The target is a small GTP-binding protein from Tritrichomonadida.

Target sequence: MSTGDASNSLKVILVGSSGVGKTSLVSAYFDNPFENQELPTVAPASCTATVTLDNARKVDLQIWDTAGQERFQSISQMFYRDSHVAFVCYDIENTESIDQWVERVRQSVPECVIFLVTTKADLLTTDQQTECADKGNAAAKRLNCKLHLLTSAQNGLGVKELFMNAAQTINNINPQHTENAVDLKKDQKKPDKKDKCC

Starting minibinder sequence: SERRKKLAEQEKRLMEQGEEMLEIDIEKEETRDLYILRSMLTFLVKDLEKKKRRSDLDKYLLEQFQGKLKEAKKEIRRREREERRRNQ

Modelled complex:
């Protein structure tokens, strides 16, 4: 269930051309009952997932799926407002649209963290997946996006990693300024030393 | 400046998008698109209602979207009643 704490909440939007599998990607994540909450799959809709990070921090992802909104395309950009993370989704047949979608997100939310997401990777051979990953990583560097991931809603490839990486951005957007008792590496700055020297 | 200029451009863009939504002729939309519009307006209204501090633009958009949502709901209910009559 949601933590209810806004300081542990991220708004995540999915953007990309119709038919690239945005809705299927969200559905694949929520069809894992061991780690997901059951949520309505009504598009265009938001749903909430709670992700537990490796340090036990719980992050609520408010996920906005904009799939199927060609009729109301310009109005759909109002959904981008206040978003922390955007998944720019594309498949191998729609790579030309990447720059356009990145620009649309940045026009609305200049500080948004952008992930490039290749969908339908189950349709690719291993060699094709490697080539797409290389091209995706190069595009992410060129466009100053945070990362690129290959995903498949059909077989689950990359889906958990995608949402885990999205949740981890909470550490950069709303870092916890806490001095916890187990942060021993930060305590290395305390002078116990030596020093000495002189 | 440059940050203030970008924020002003964002607000202008939001106003234009809001006006575009308000100009949609509810009675001319296909029923499937009305359900989509209702869903979009419902979530936009919720997002605006959650804000602790709303700008003048936020207050304007909230009022207008609430009105448009009411129109969409009314037309959807009208079409649903008409569909039920045909199935009798």
């Amino acid at each position: 269930m949601s933590t209810g704490d806004a300081s542990n909440s991220l708004k995540v939007i999915l953007v990309g051309s119709s038919g690239v599998g945005k809705t299927s990607l969200v559905s694949a994540y929520f069809d894992n009952p061991f780690e997901n909450q059951e949520l309505p799959t009504v598009a265009p809709a938001s749903c909430t997932a709670t992700v537990t990070l490796d340090n036990a921090r719980k992050v609520d992802l408010q996920i906005w799926d904009t799939a199927g909104q060609e009729r109301f395309q310009s109005i759909s950009q109002m959904f981008y407002r206040d978003s922390h993370v955007a998944f720019v989704c594309y498949d191998i047949e729609n790579t030309e649209s990447i720059d356009q979608w990145v620009e649309r997100v940045r026009q609305s939310v200049p500080e948004c963290v952008i992930f490039l997401v290749t969908t339908k990777a189950d349709l690719l051979t291993t060699d094709q997946q490697t080539e797409c990953a290389d091209k995706g990583n190069a595009a992410a560097k060129r466009l100053n996006c945070k990362l690129h991931l290959l995903t498949s809603a059909q077989n689950g490839l990359g889906v958990k990693e995608l949402f885990m990486n999205a949740a981890q951005t909470i550490n950069n957007i709303n870092p916890q300024h806490t001095e916890n008792a187990v942060d021993l590496k930060k305590d290395q700055k305390k002078p116990d030393k030596k020093d000495k020297c002189c | 400046s440059e940050r203030r200029k970008k924020l002003a451009e964002q607000e202008k863009r939001l106003m234009e998008q809001g006006e575009e939504m308000l100009e949609i002729d509810i009675e001319k939309e296909e029923t499937r698109d009305l359900y989509i519009l209702r869903s979009m307006l419902t979530f936009l209204v919720k997002d605006l209602e959650k804000k602790k501090r709303r700008s003048d633009l936020d207050k304007y958009l909230l009022e207008q979207f609430q009105g448009k949502l009411k129109e969409a709901k009314k037309e959807i209910r009208r079409r649903e009643r008409e569909e039920r009559r045909r199935n009798q």

All structures and binding effects described here are computed predictions, not measurements.

## Variant 1: D47P

D47, in the binder's second helix, rests against target W64. The D47P substitution is predicted to leave affinity about the same, so the starting sequence remains the best design so far. Proline makes no steady target contact, while binder Q10 gains a hydrogen bond to the backbone of target S108. The aspartate's contact with W64 seems dispensable.

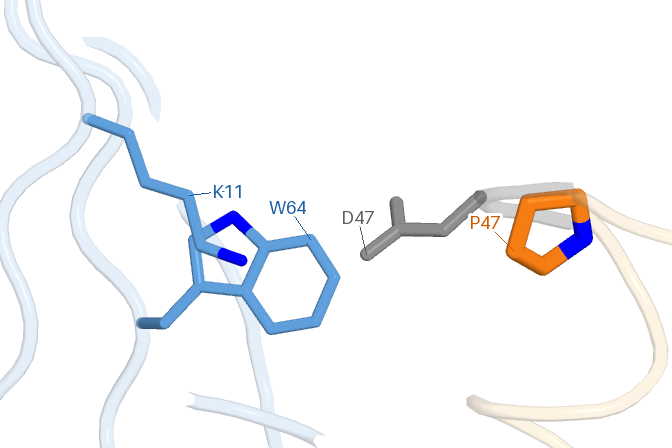
D47P with target K11 and W64, showing the old side chain in gray, the new one in orange and target residues in blue. In every panel, a dashed line is a polar contact in that particular model; the description keeps to bonds found in a majority of the models.

## Variant 2: K51E

K51, in a binder loop, holds its positive charge close to that of target R81. Relative to the best design so far, K51E gives an equivalent predicted binder and is not kept. The glutamate lies near target D82, so reversing the charge probably trades one repulsion for another.

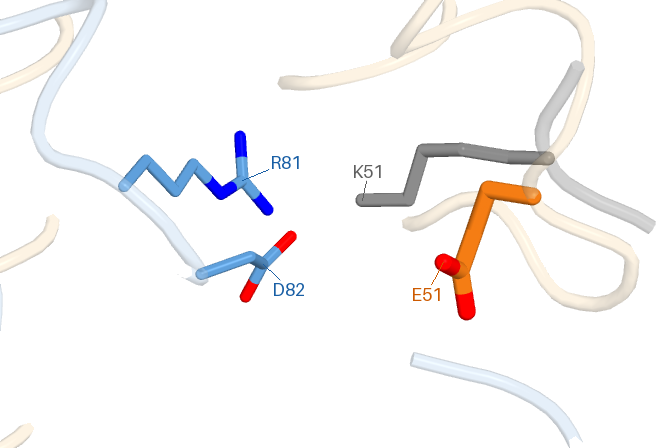
K51E with target R81 and D82.

## Variant 3: D47K

This mutation reverses the charge of the binder aspartate beside target W64. Once D47K is made, the binder is expected to grip more loosely, and D47 stays. No reliable bound arrangement emerges, so contacts cannot explain the loss, though repulsion from target K11 or R81 is possible.

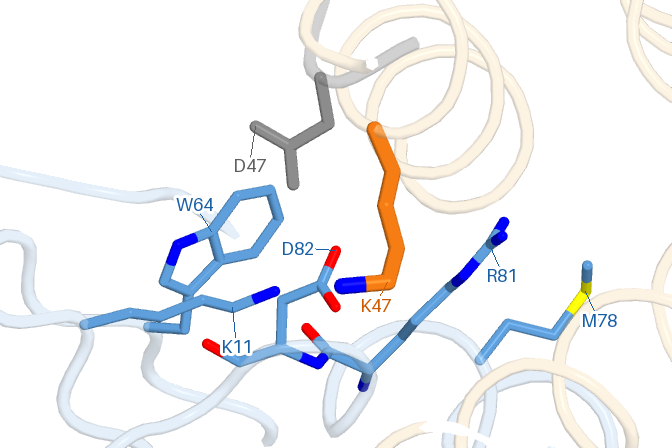
D47K laid onto the earlier design's pose, with target K11, W64, M78, R81 and D82.

## Variant 4: R13N

R13, in the binder's first helix, only grazes target Q77 and Q107. R13N is neutral for predicted affinity and is set aside. The shorter, uncharged asparagine still brushes Q107, and the result suggests that arginine's length and charge add little.

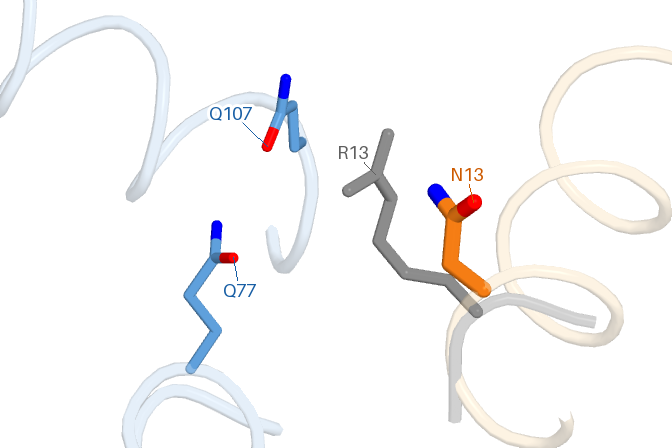
R13N with target Q77 and Q107.

## Variant 5: D33N

D33, in the binder's second helix, lies against target F72. D33N makes a binder predicted to match the best design so far, and is not adopted. Asparagine keeps the F72 contact, probably because its shape resembles aspartate's. Binder F43 loses touch with target A45 and S46, with no evident net cost.

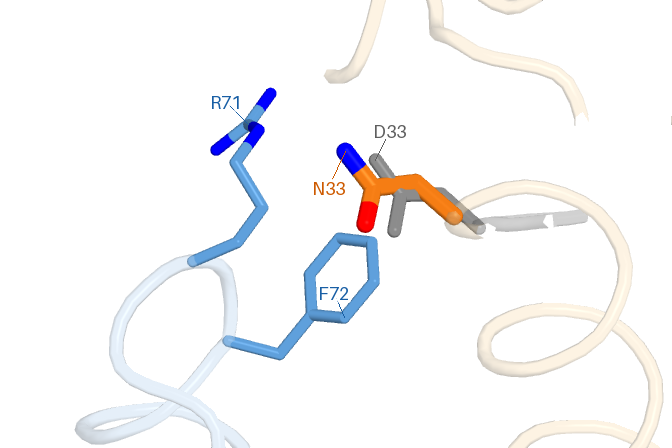
D33N with target R71 and F72.

## Variant 6: L44W

L44, in the binder's second helix, sits on the hydrophobic target residues M78 and F79. With L44W, the modelled grip is about as tight as before, so leucine stays. Tryptophan keeps both partners and also reaches target R81. Leucine apparently covers this patch well enough that the larger ring adds little.

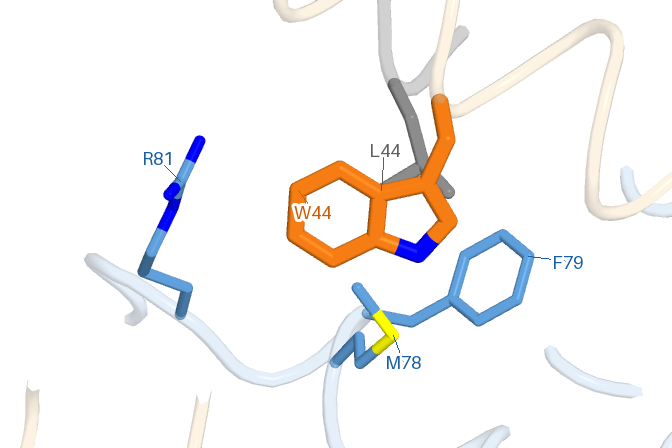
L44W with target M78, F79 and R81.

## Variant 7: Q17F

Q17, in the binder's first helix, hydrogen-bonds to target Q77 and leans on M78. The Q17F substitution reduces predicted affinity and is dropped. The variant cannot be placed on the target with confidence, so any explanation is tentative. Phenylalanine cannot reproduce the amide's hydrogen bond, and its ring may be too bulky.

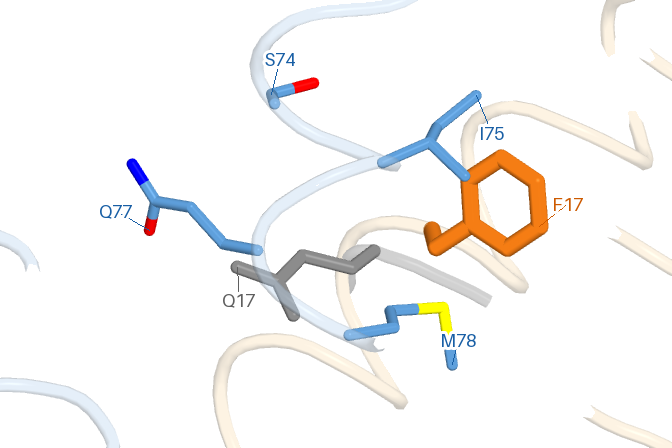
Q17F laid onto the earlier design's pose, with target S74, I75, Q77 and M78.

## Variant 8: R13K

R13K preserves the positive charge where the binder skims target Q77 and Q107. The variant is computed to bind about as well as the best design so far and is not kept. Lysine makes only glancing contact with Q107, consistent with a peripheral position.

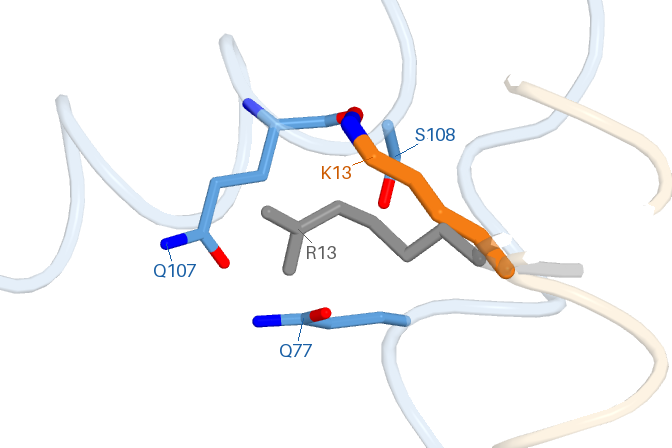
R13K with target Q77, Q107 and S108.

## Variant 9: R13E

The same binder arginine, at the edge of target Q77 and Q107, now becomes an acid. After R13E, the expected grip is about the same, and R13 stays. Glutamate has no lasting target contact. Positive, neutral and negative side chains all fare alike, which suggests that charge matters little here.

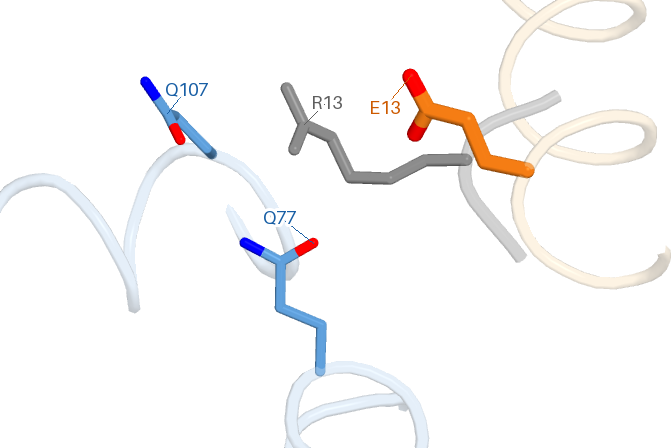
R13E with target Q77 and Q107.

## Variant 10: E20T

E20, in the binder's first helix, lightly brushes target S74. E20T has no clear effect on predicted affinity and is not carried forward. Threonine settles against target I75, while binder Q17 gains a hydrogen bond to the backbone of target M78 and binder D47 leaves target W64. These changes may be minor or may cancel.

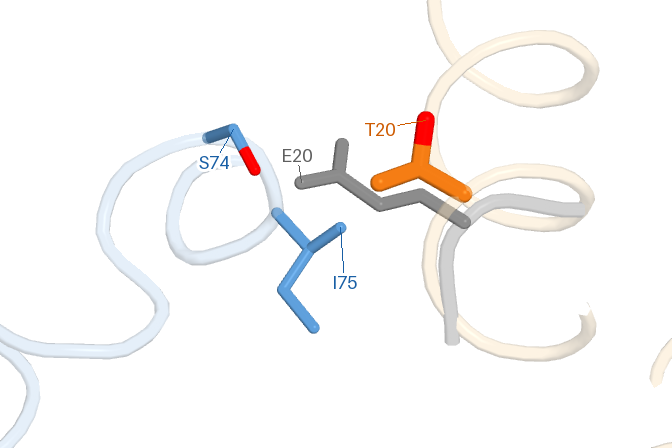
E20T with target S74 and I75.

## Variant 11: F65M

F65, in the binder's third helix, contacts target M78. Relative to the best design so far, F65M gives a better predicted binder, and the mutation is carried forward. Methionine still meets M78, while binder Q17 now presses against target Q77 and binder M40 reaches target Q69. A flexible chain in place of a rigid ring may let the neighbouring helices settle more closely.

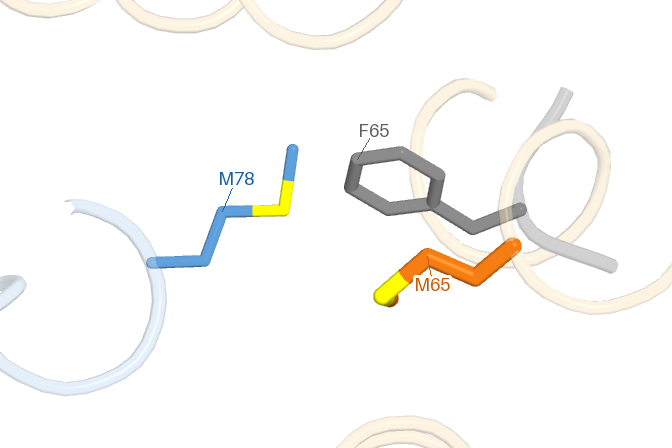
F65M with target M78.

## Variant 12: G18I

G18, in the binder's first helix, scarcely reaches target M78. Once G18I is added, the binder is expected to grip more tightly, and F65M+G18I becomes the best design so far.

Isoleucine itself still only grazes M78. Elsewhere, binder Q17 gains a hydrogen bond to target S108 and a contact with S74, and binder L61 replaces M65 against target M78. The benefit is probably indirect: isoleucine may steady the helix better than glycine or fill space within the binder.

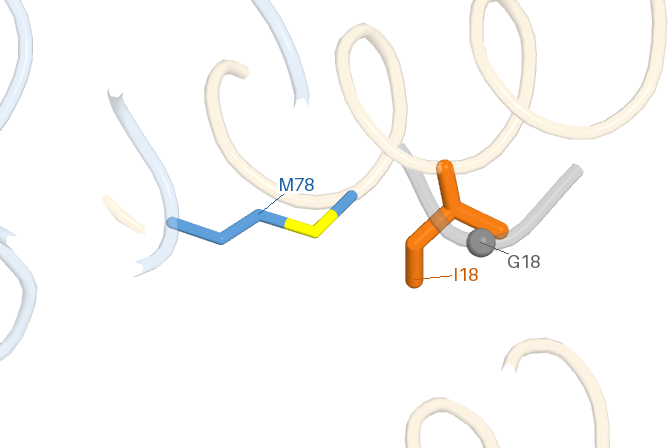
G18I with target M78.

## Variant 13: F43I

In the best design so far, F43 of the binder's second helix spans target P44, A45, S46, W64 and F79. The F43I substitution lowers predicted affinity and is rejected. Isoleucine retains only W64 and F79, and binder Q17 loses its hydrogen bond to target S108. The short, branched side chain probably lacks the reach to cover this surface.

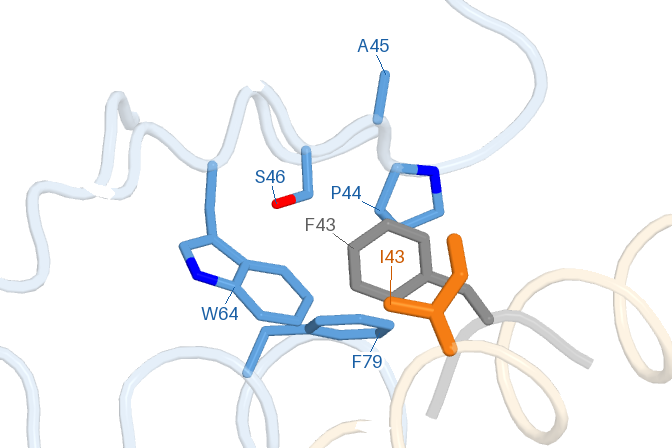
F43I with target P44, A45, S46, W64 and F79.

## Variant 14: F43M

Methionine now replaces the same binder ring, which covers target P44 through S46, W64 and F79. F43M yields a predicted equal of the best design so far, so phenylalanine stays. Methionine keeps all these partners except S46, and binder K51 gains a salt bridge with target D82. Taken with F43I, this suggests that hydrophobic reach matters more than aromaticity.

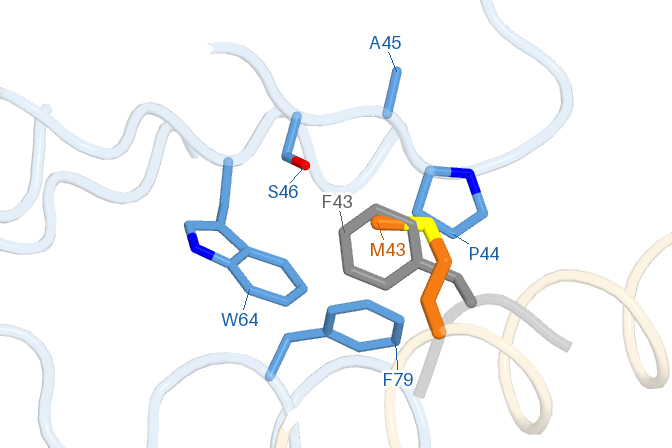
F43M with target P44, A45, S46, W64 and F79.

## Variant 15: I18W

Binder I18, in only faint contact with target M78, becomes tryptophan. With I18W, the binder is predicted to grip far more loosely, and isoleucine is retained. Tryptophan does lie against M78, but binder Q17, E20 and E29 lose interactions with target S108, S74 and F72, respectively. The position seems to have room for isoleucine, whereas a large ring disturbs the surrounding fit.

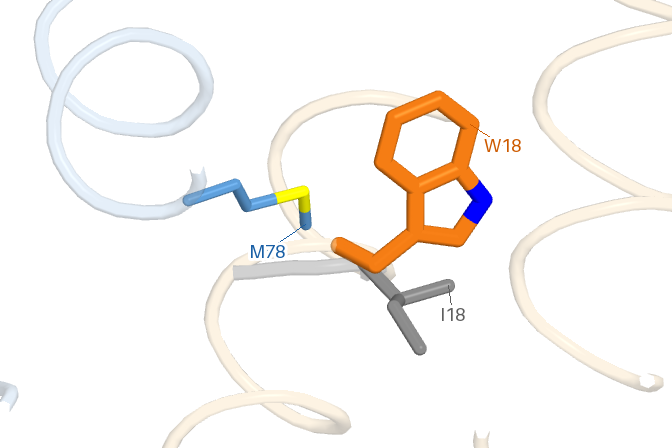
I18W with target M78.

## Variant 16: D47K

Binder D47 still rests on target W64, and this time it becomes lysine in the F65M+G18I background. The substitution greatly reduces predicted affinity and is discarded. The binder shifts, with its K47 against target M78 and near the positive R81, and its Q17 trades hydrogen bonds to target Q77 and S108 for ones to the backbone of S74 and I75. Since proline was tolerated earlier, the added positive charge is a likelier cause than the missing aspartate.

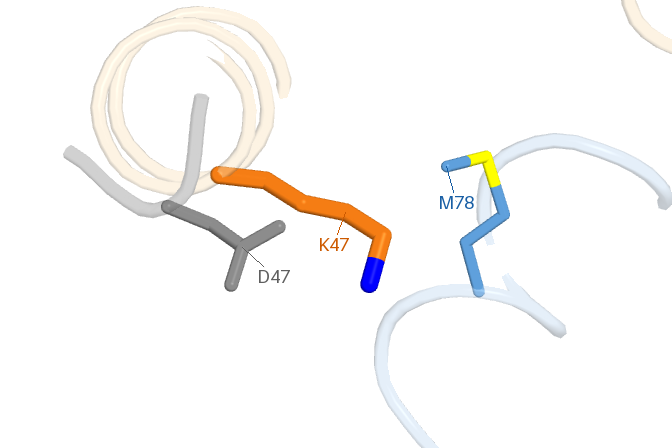
D47K with target M78, the old binder laid onto the new pose.

## Variant 17: E20P

E20, in the binder's first helix, now both touches and hydrogen-bonds to target S74. Relative to the best design so far, E20P makes a far poorer predicted binder and is not kept. There is no trustworthy complex from which to read contacts. Threonine was tolerated in the starting background, so the likely problem is that proline, lacking a backbone amide hydrogen, disrupts the helix.

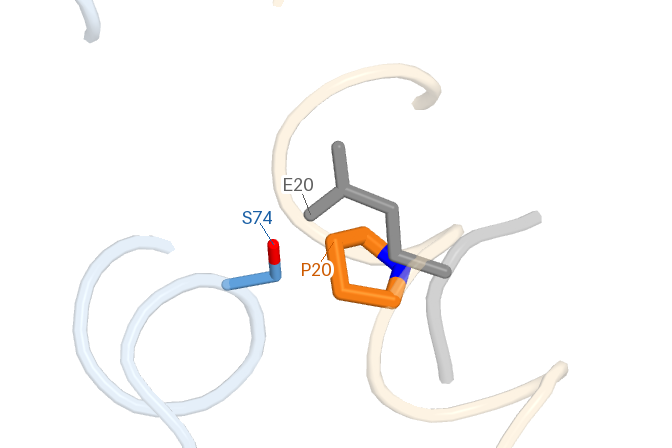
E20P laid onto the earlier design's pose, with target S74.

## What the target wants from a binder

The best design overall is F65M+G18I, which has a confidently modelled interface and is predicted to bind far better than the start.

Final sequence: SERRKKLAEQEKRLMEQIEEMLEIDIEKEETRDLYILRSMLTFLVKDLEKKKRRSDLDKYLLEQMQGKLKEAKKEIRRREREERRRNQ

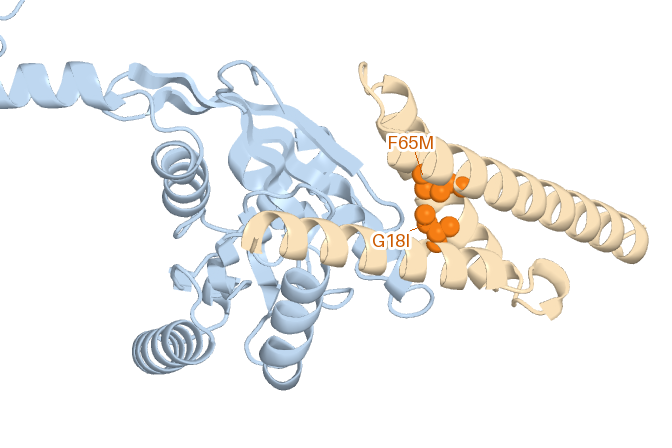
The final complex, with the target in pale blue, the binder in pale orange and the changed side chains, I18 and M65, as orange spheres.

The predictions favor a broad hydrophobic face on the binder's second helix. Its I36, L37, M40, L41 and L44, helped by M21 and I24, cover target F72, I75, M78 and F79. Binder position 43 does best with a hydrophobic side chain long enough to extend from target W64 and F79 to P44 and A45, such as phenylalanine or methionine.

Polar contacts border this face. Glutamine is favored over phenylalanine at binder position 17, where it hydrogen-bonds to target Q77 and S108. Binder E29 and D33 pair with target R71, and binder D58 with target R81, although no variant isolates the value of these salt bridges in the final design.

Near target M78, the predictions favor methionine at binder position 65 and isoleucine at 18, apparently for how they seat their neighbours. The mutations tried at binder positions 13, 33, 44 and 51 make little difference. The predictions argue against a bulky ring at binder position 17 or 18, proline at 20, a short branched side chain at 43, and a positive charge at 47, close to target R81.